Designing a minibinder for a cupin barrel protein

The target is the Cupin 2 conserved barrel domain-containing protein from leotiomyceta.

Target sequence: MAAKSGSTPRTGLTNQSRYITDHDNNGRSIFSSFPSEAVYEEINPEMDFFVAYLNNFSPDLNGSADLAKYKQATEGAQPSITIPGGTVLRVCNFAPGSTTAMHRTMSLDVGIVVAGEVELVLDSGETRLLRVGDIAIQRATMHAWRTPSKDKWSRMIFMLQDAQQLEVNGKTLSDDYGGIEVQSFESFSKSVK

Starting binder: SKDKAQIMLLLLNVNRNLKVILFKNATPEERAKRRVQLRDLRREIWKMKTAEDLDKYTKKWLKKLVKTSKGKITKEDQEVIQAIFDYMVKKFN

Every structure here is computed, as is every verdict on whether a change strengthens, weakens or preserves binding; nothing was measured.

Trial 1. R42K, in the binder's second helix, should bind the target about as well as the baseline, which for now is the starting design. Arg42 forms a salt bridge with target Glu41 and hydrogen bonds to the backbone of target Glu42 and Ile43. Lysine loses the Ile43 bond but keeps the rest, so a long, positive side chain seems sufficient. Arg42 stays.

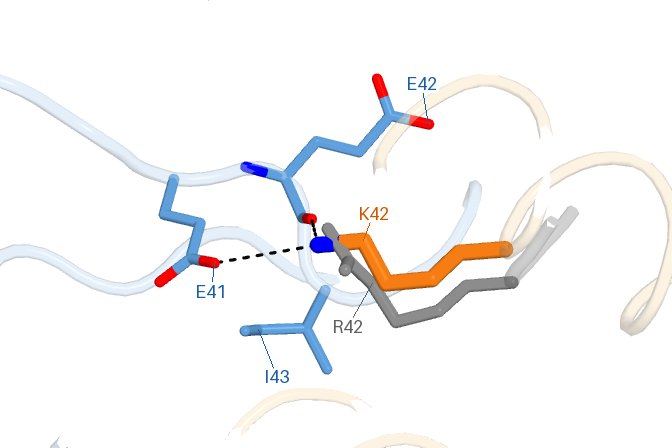
R42K beside target Glu41, Glu42 and Ile43, with the old side chain in gray, the new one in orange and target residues in blue. The close-ups each come from a single predicted structure, whose polar contacts are dashed; only those that persist from model to model count as bonds in the text.

Trial 2. L11A and R16L, both in the first helix, leave predicted binding essentially level. Leu11 only grazes target Ile43 and Asn44, so alanine gives up little. Leu16 still rests against target Gln78 but cannot make arginine's hydrogen bond to the target's Gln183 backbone, which suggests that bond is dispensable. Neither substitution is kept.

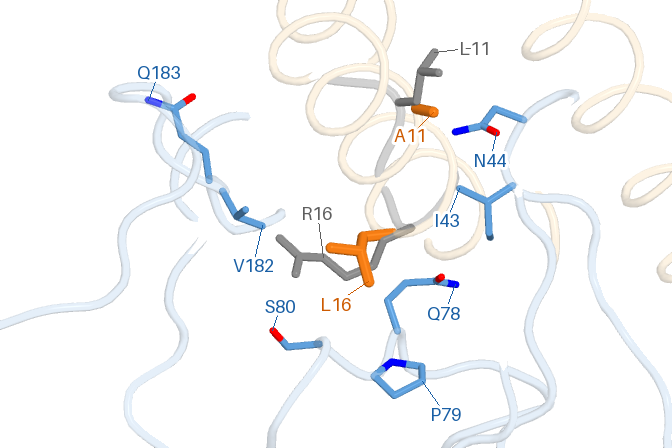
L11A and R16L near target Ile43, Asn44, Gln78 and Gln183.

Trial 3. Honestly, R39S looks like a big step backward in the prediction, and it is dropped. Arg39, in the second helix, lies against target Glu42. Serine has neither the reach nor the charge to suit that acidic neighbor. However, the mutant cannot be placed on the target with confidence, so any structural explanation is tentative.

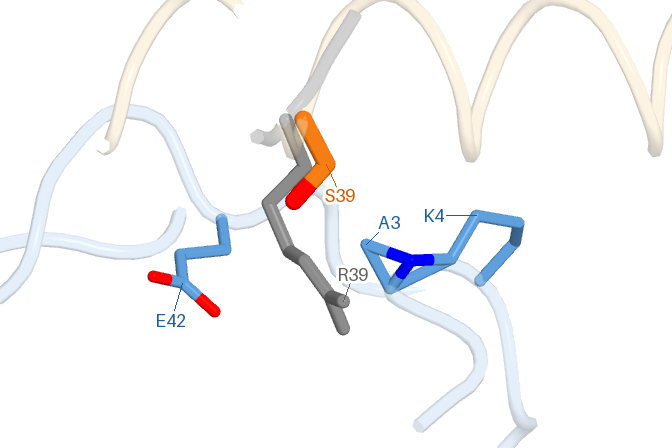
R39S with target Ala3, Lys4 and Glu42.

Trial 4. The I21L mutant should bind much as the baseline does. Isoleucine and leucine both lean from the first helix onto target Phe185. They are equally large and similarly hydrophobic, and the ring apparently cares little where the side chain branches. The baseline is unchanged.

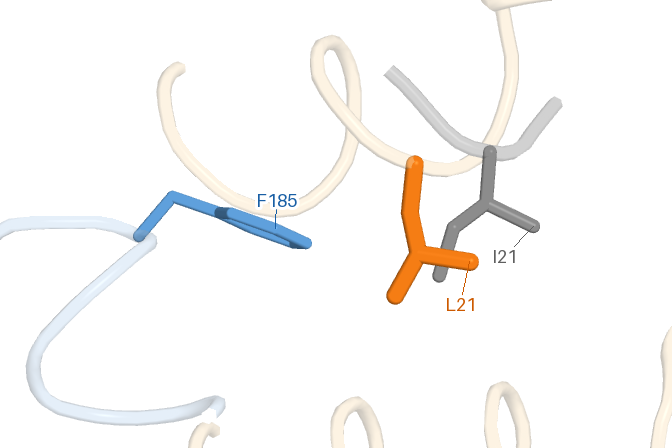
I21L next to target Phe185.

Trial 5. For V80M, in the fourth helix, the predicted effect on binding is negligible. Val80 meets Phe185, Phe188 and Ser189 near the target's C-terminus. The longer methionine keeps those neighbors and reaches target Val192 too. There seems to be room for it but no clear reward, and Val80 remains.

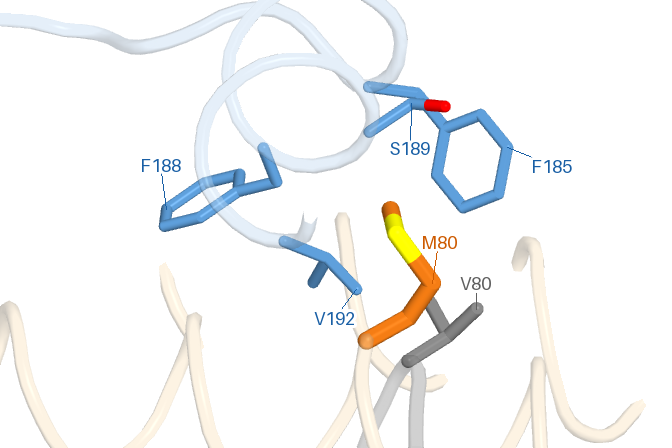
V80M among target Phe185, Phe188, Ser189 and Val192.

Trial 6. N13F with R35H looks like an improvement in predicted binding, and the double mutant becomes the baseline. In the first helix, Asn13 hydrogen bonds to the backbone of target Gln183, whereas Phe13 settles against target Phe188. In the second helix, Arg35 skims target Glu41 and Thr74, and His35 only brushes Glu41. Burying one aromatic ring against another is the likelier source of the gain, though neither substitution is tested alone.

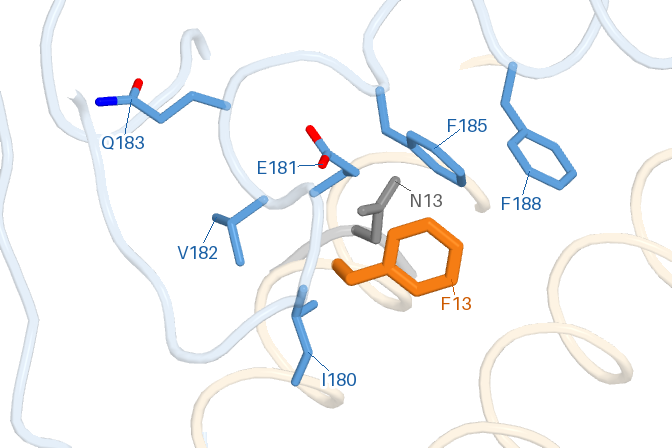
N13F with target residues Ile180 through Gln183, Phe185 and Phe188.

Trial 7. The Q6Y and H35Y mutant should bind less tightly than the baseline. Tyr6, early in the first helix, touches target Ile180 as glutamine does, while Tyr35 makes fuller contact with target Glu41 than histidine does. These contacts do not explain the decline, but they are a reminder that touching more of the target need not help. Both substitutions are discarded.

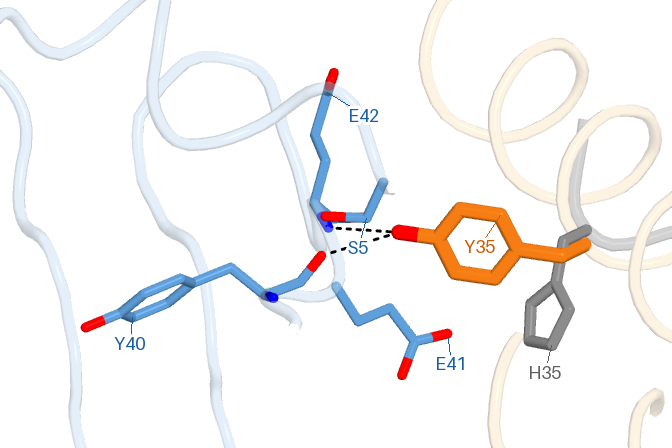
H35Y near target Ser5, Tyr40, Glu41 and Glu42.

Trial 8. A83Q and Y87F, both in the fourth helix, move predicted binding neither up nor down. Ala83 sits against target Phe188, while Gln83 has only a glancing contact with it and with target Val192. Removing the hydroxyl of Tyr87 removes its bond to the target's Glu181 backbone, but Phe87 keeps Phe188 and adds Phe185. The binder also settles differently, rearranging contacts along its first helix, so gains and losses may cancel. The baseline stands.

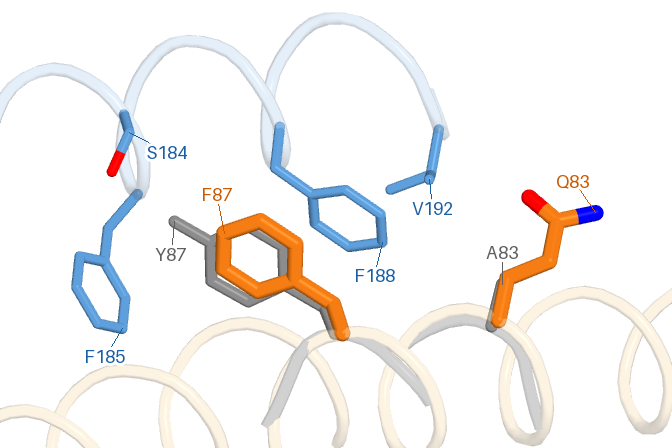
A83Q and Y87F near target Ser184, Phe185, Phe188 and Val192, with the old binder superimposed on the new pose.

Trial 9. L9E with F23L looks like a major setback for modelled binding, and is left behind. Leu9, in the first helix, nestles among target Ala101, Tyr177 and Ile180. Glutamate loses Ala101 and brings a negative charge to these largely nonpolar neighbors, where shedding its water is probably costly. Farther along the helix, Phe23 covers target Gly76, which the smaller leucine scarcely reaches. Either substitution could contribute.

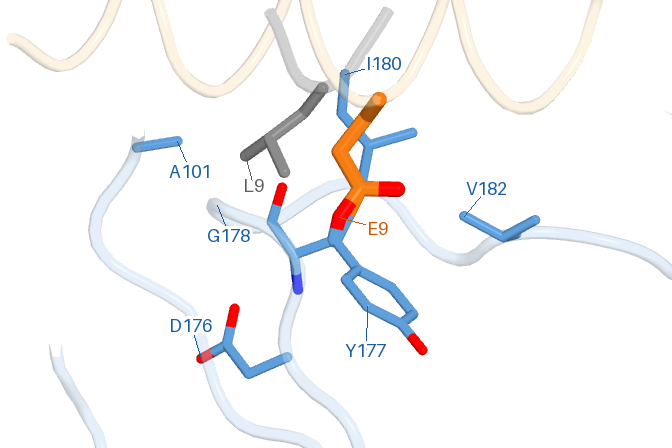
L9E with target Ala101, Asp176, Tyr177, Ile180 and Val182.

Trial 10. The M8Q mutant should bind more tightly than the baseline, and takes its place. Met8, in the first helix, lies against target Glu46 and Thr100. Glutamine keeps the Thr100 contact and hydrogen bonds to the backbone of target Thr99 and Ala101. Its amide can both donate and accept hydrogen bonds, which plausibly suits the exposed backbone of this loop. Elsewhere, binder Arg31 gains a salt bridge with target Glu75.

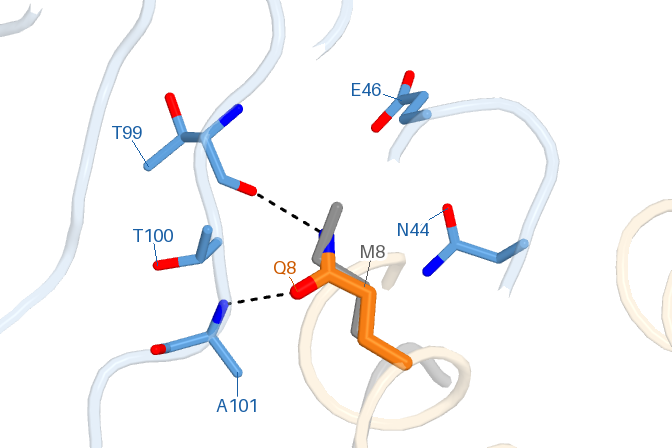
M8Q beside target Asn44, Glu46, Thr99, Thr100 and Ala101.

Trial 11. With L12E and I84M, predicted binding heads sharply downward, so neither is kept. Leu12, in the first helix, fits against target Phe49 and Val182. Glutamate gives up both and only grazes target Ile81. In the fourth helix, Met84 preserves isoleucine's contact with target Phe188 and adds Phe185. The charge at hydrophobic position 12 is therefore the stronger suspect, although the pair is not separated.

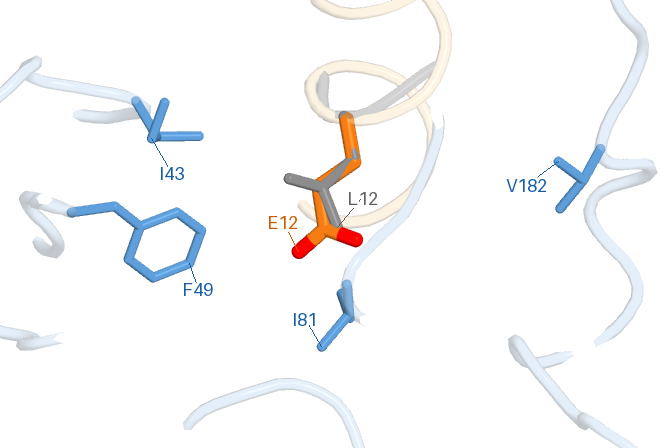
L12E among target Ile43, Phe49, Ile81 and Val182.

Trial 12. L9V with R42T looks like a step backward in the model, and the baseline holds. Valine still meets target Tyr177 and Ile180 but falls short of Ala101. Threonine is too short and uncharged to replace Arg42, so the salt bridge to target Glu41 and the backbone bonds to target Glu42 and Ile43 disappear. Lost reach at either position could account for the decline.

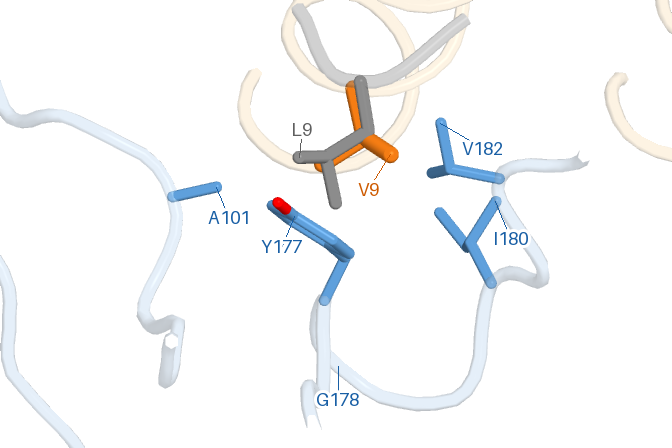
L9V near target Ala101, Tyr177, Gly178, Ile180 and Val182.

Trial 13. The Q8L mutant should bind far less tightly than the baseline. Leucine touches target Met47 instead of Thr100, and its side chain cannot hydrogen bond to the backbone of target Thr99 or Ala101. The salt bridge from binder Arg31 to target Glu75 also goes. As with methionine, a hydrophobic side chain seems a poor stand-in for the amide, and Gln8 stays.

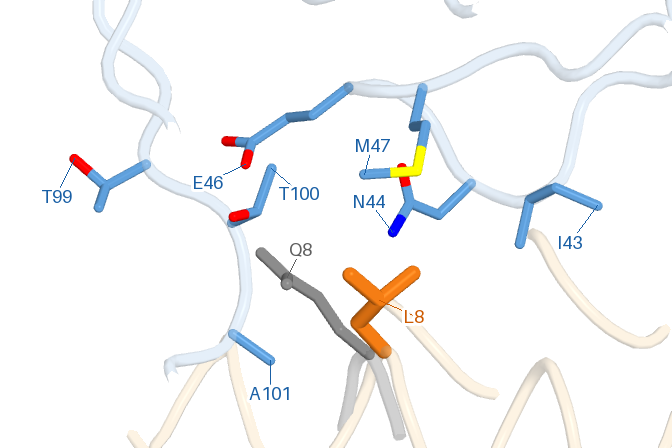
Q8L with target Glu46, Met47, Thr99, Thr100 and Ala101.

Trial 14. L9H and L10M produce no clear movement in predicted binding. His9 keeps leucine's target neighbors, Ala101, Tyr177 and Ile180, and adds hydrogen bonds to the backbone of target Met102 and Tyr177. Next door, Met10 has a looser hold on target Ile180 than Leu10 does. Position 9 apparently tolerates a polar ring that fills the site, though the pairing could hide offsetting effects. Both leucines remain.

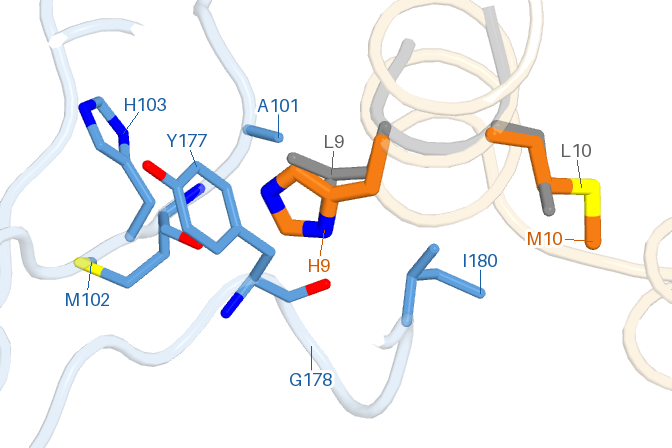
L9H and L10M near target Ala101, Met102, His103, Tyr177 and Ile180.

Trial 15. Honestly, R16P with R42L looks like a severe loss of predicted affinity, and is rejected. In this baseline Arg16 rests on target Gln183, while Arg42 bonds to the target strand from Glu41 to Ile43. Neither replacement keeps a lasting contact. The binder repositions, and its Gln8, Leu12 and Phe13 all lose interactions. Leucine is tolerated at position 16 in trial 2, so proline may be distorting the helix, while Leu42 lacks the charge shared by arginine and lysine. The blame cannot be divided.

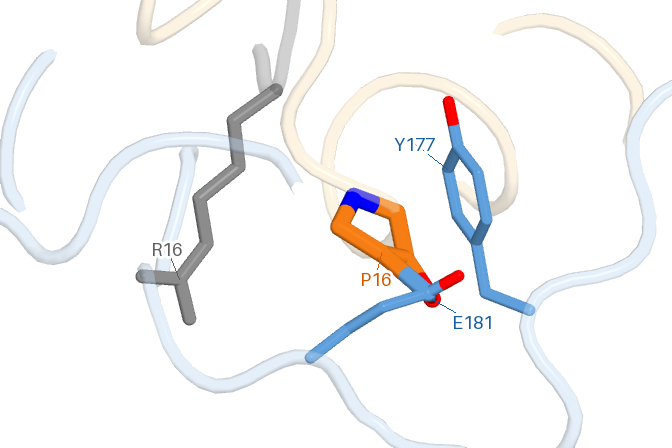
R16P with target Tyr177 and Glu181, the old binder superimposed on the new pose.

Trial 16. The I84E mutant should bind more weakly than the baseline. Ile84 presses against target Phe188, but glutamate finds no stable partner. Binder Phe13 also leaves Phe188, and binder Val20 leaves target Phe185. A charge here seems to unsettle the hydrophobic cluster around these rings, so Ile84 is retained.

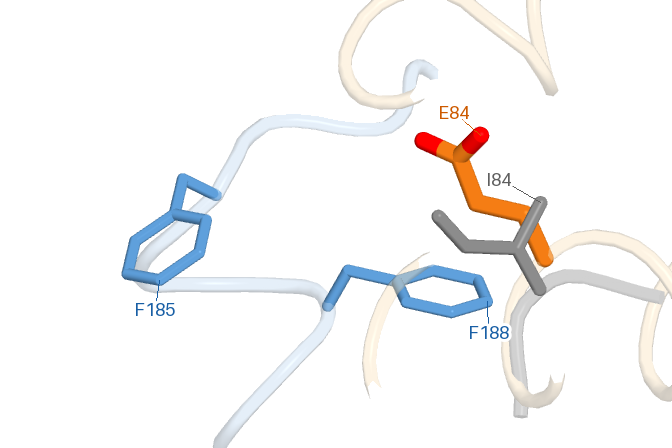
I84E beside target Phe185 and Phe188.

Trial 17. For Q8Y, the predicted direction is steeply downward, and the substitution is not adopted. Tyrosine contacts target Met47, Phe49 and Ala101, but the backbone hydrogen bonds that glutamine makes to target Thr99 and Ala101 are gone. Its hydroxyl, at the end of a rigid ring, is presumably in the wrong place to restore them, and the added nonpolar contact does not appear to compensate.

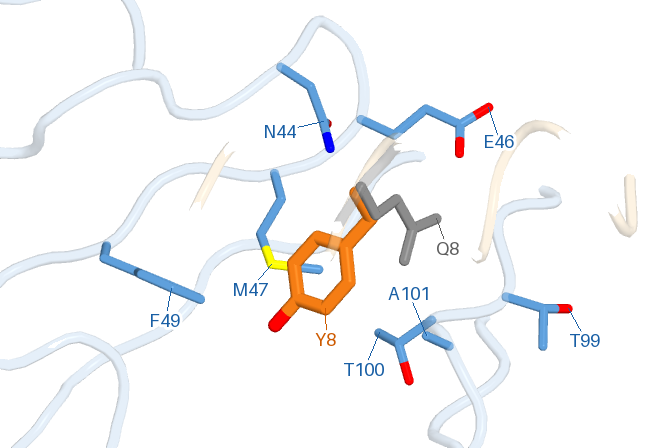
Q8Y among target Met47, Phe49, Thr99, Thr100 and Ala101.

The best design overall comes from trial 10 and carries M8Q, N13F and R35H. It is predicted to bind far better than the starting design, and its interface is modelled with confidence.

Final binder: SKDKAQIQLLLLFVNRNLKVILFKNATPEERAKRHVQLRDLRREIWKMKTAEDLDKYTKKWLKKLVKTSKGKITKEDQEVIQAIFDYMVKKFN

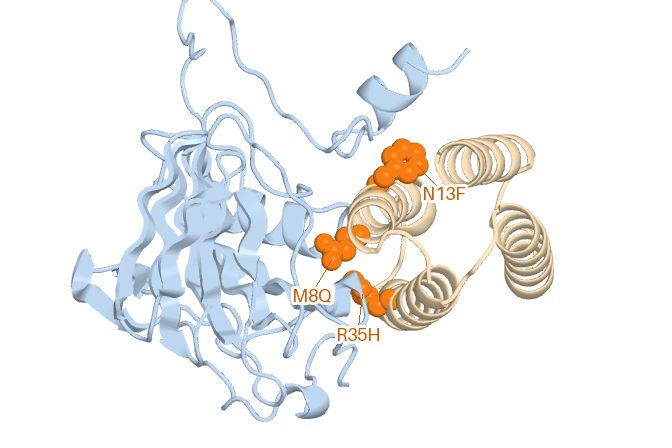
The whole final complex, with the target in pale blue, the binder in pale orange and side chains that differ from the start as orange spheres.

So what does this target want? The predictions favor a first helix that combines well-placed hydrogen bonds with hydrophobic contact. At binder position 8, glutamine pairs with the backbone of target Thr99 and Ala101, and does better than methionine, leucine or tyrosine. Position 9 seems to need enough bulk to span target Ala101, Tyr177 and Ile180, as leucine and histidine do. Position 12 appears best left hydrophobic, facing target Phe49 and Val182.

Around target Phe185 and Phe188, the predictions favor nonpolar partners: binder Phe13, which arrives together with His35, and Val20, Val80, Ile84 and Tyr87. Similar hydrophobic residues at positions 21 and 80 make little difference. Opposite target Glu41 and Glu42, they favor long, positive side chains on the second helix, with arginine at 39 and arginine or lysine at 42.

The changes to avoid, as modelled, are serine at binder position 39, glutamate at 84 and replacements that lose the backbone bonds at 8. Glutamate at 9 or 12, proline at 16 and uncharged residues at 42 also look risky, although that evidence comes only from paired substitutions.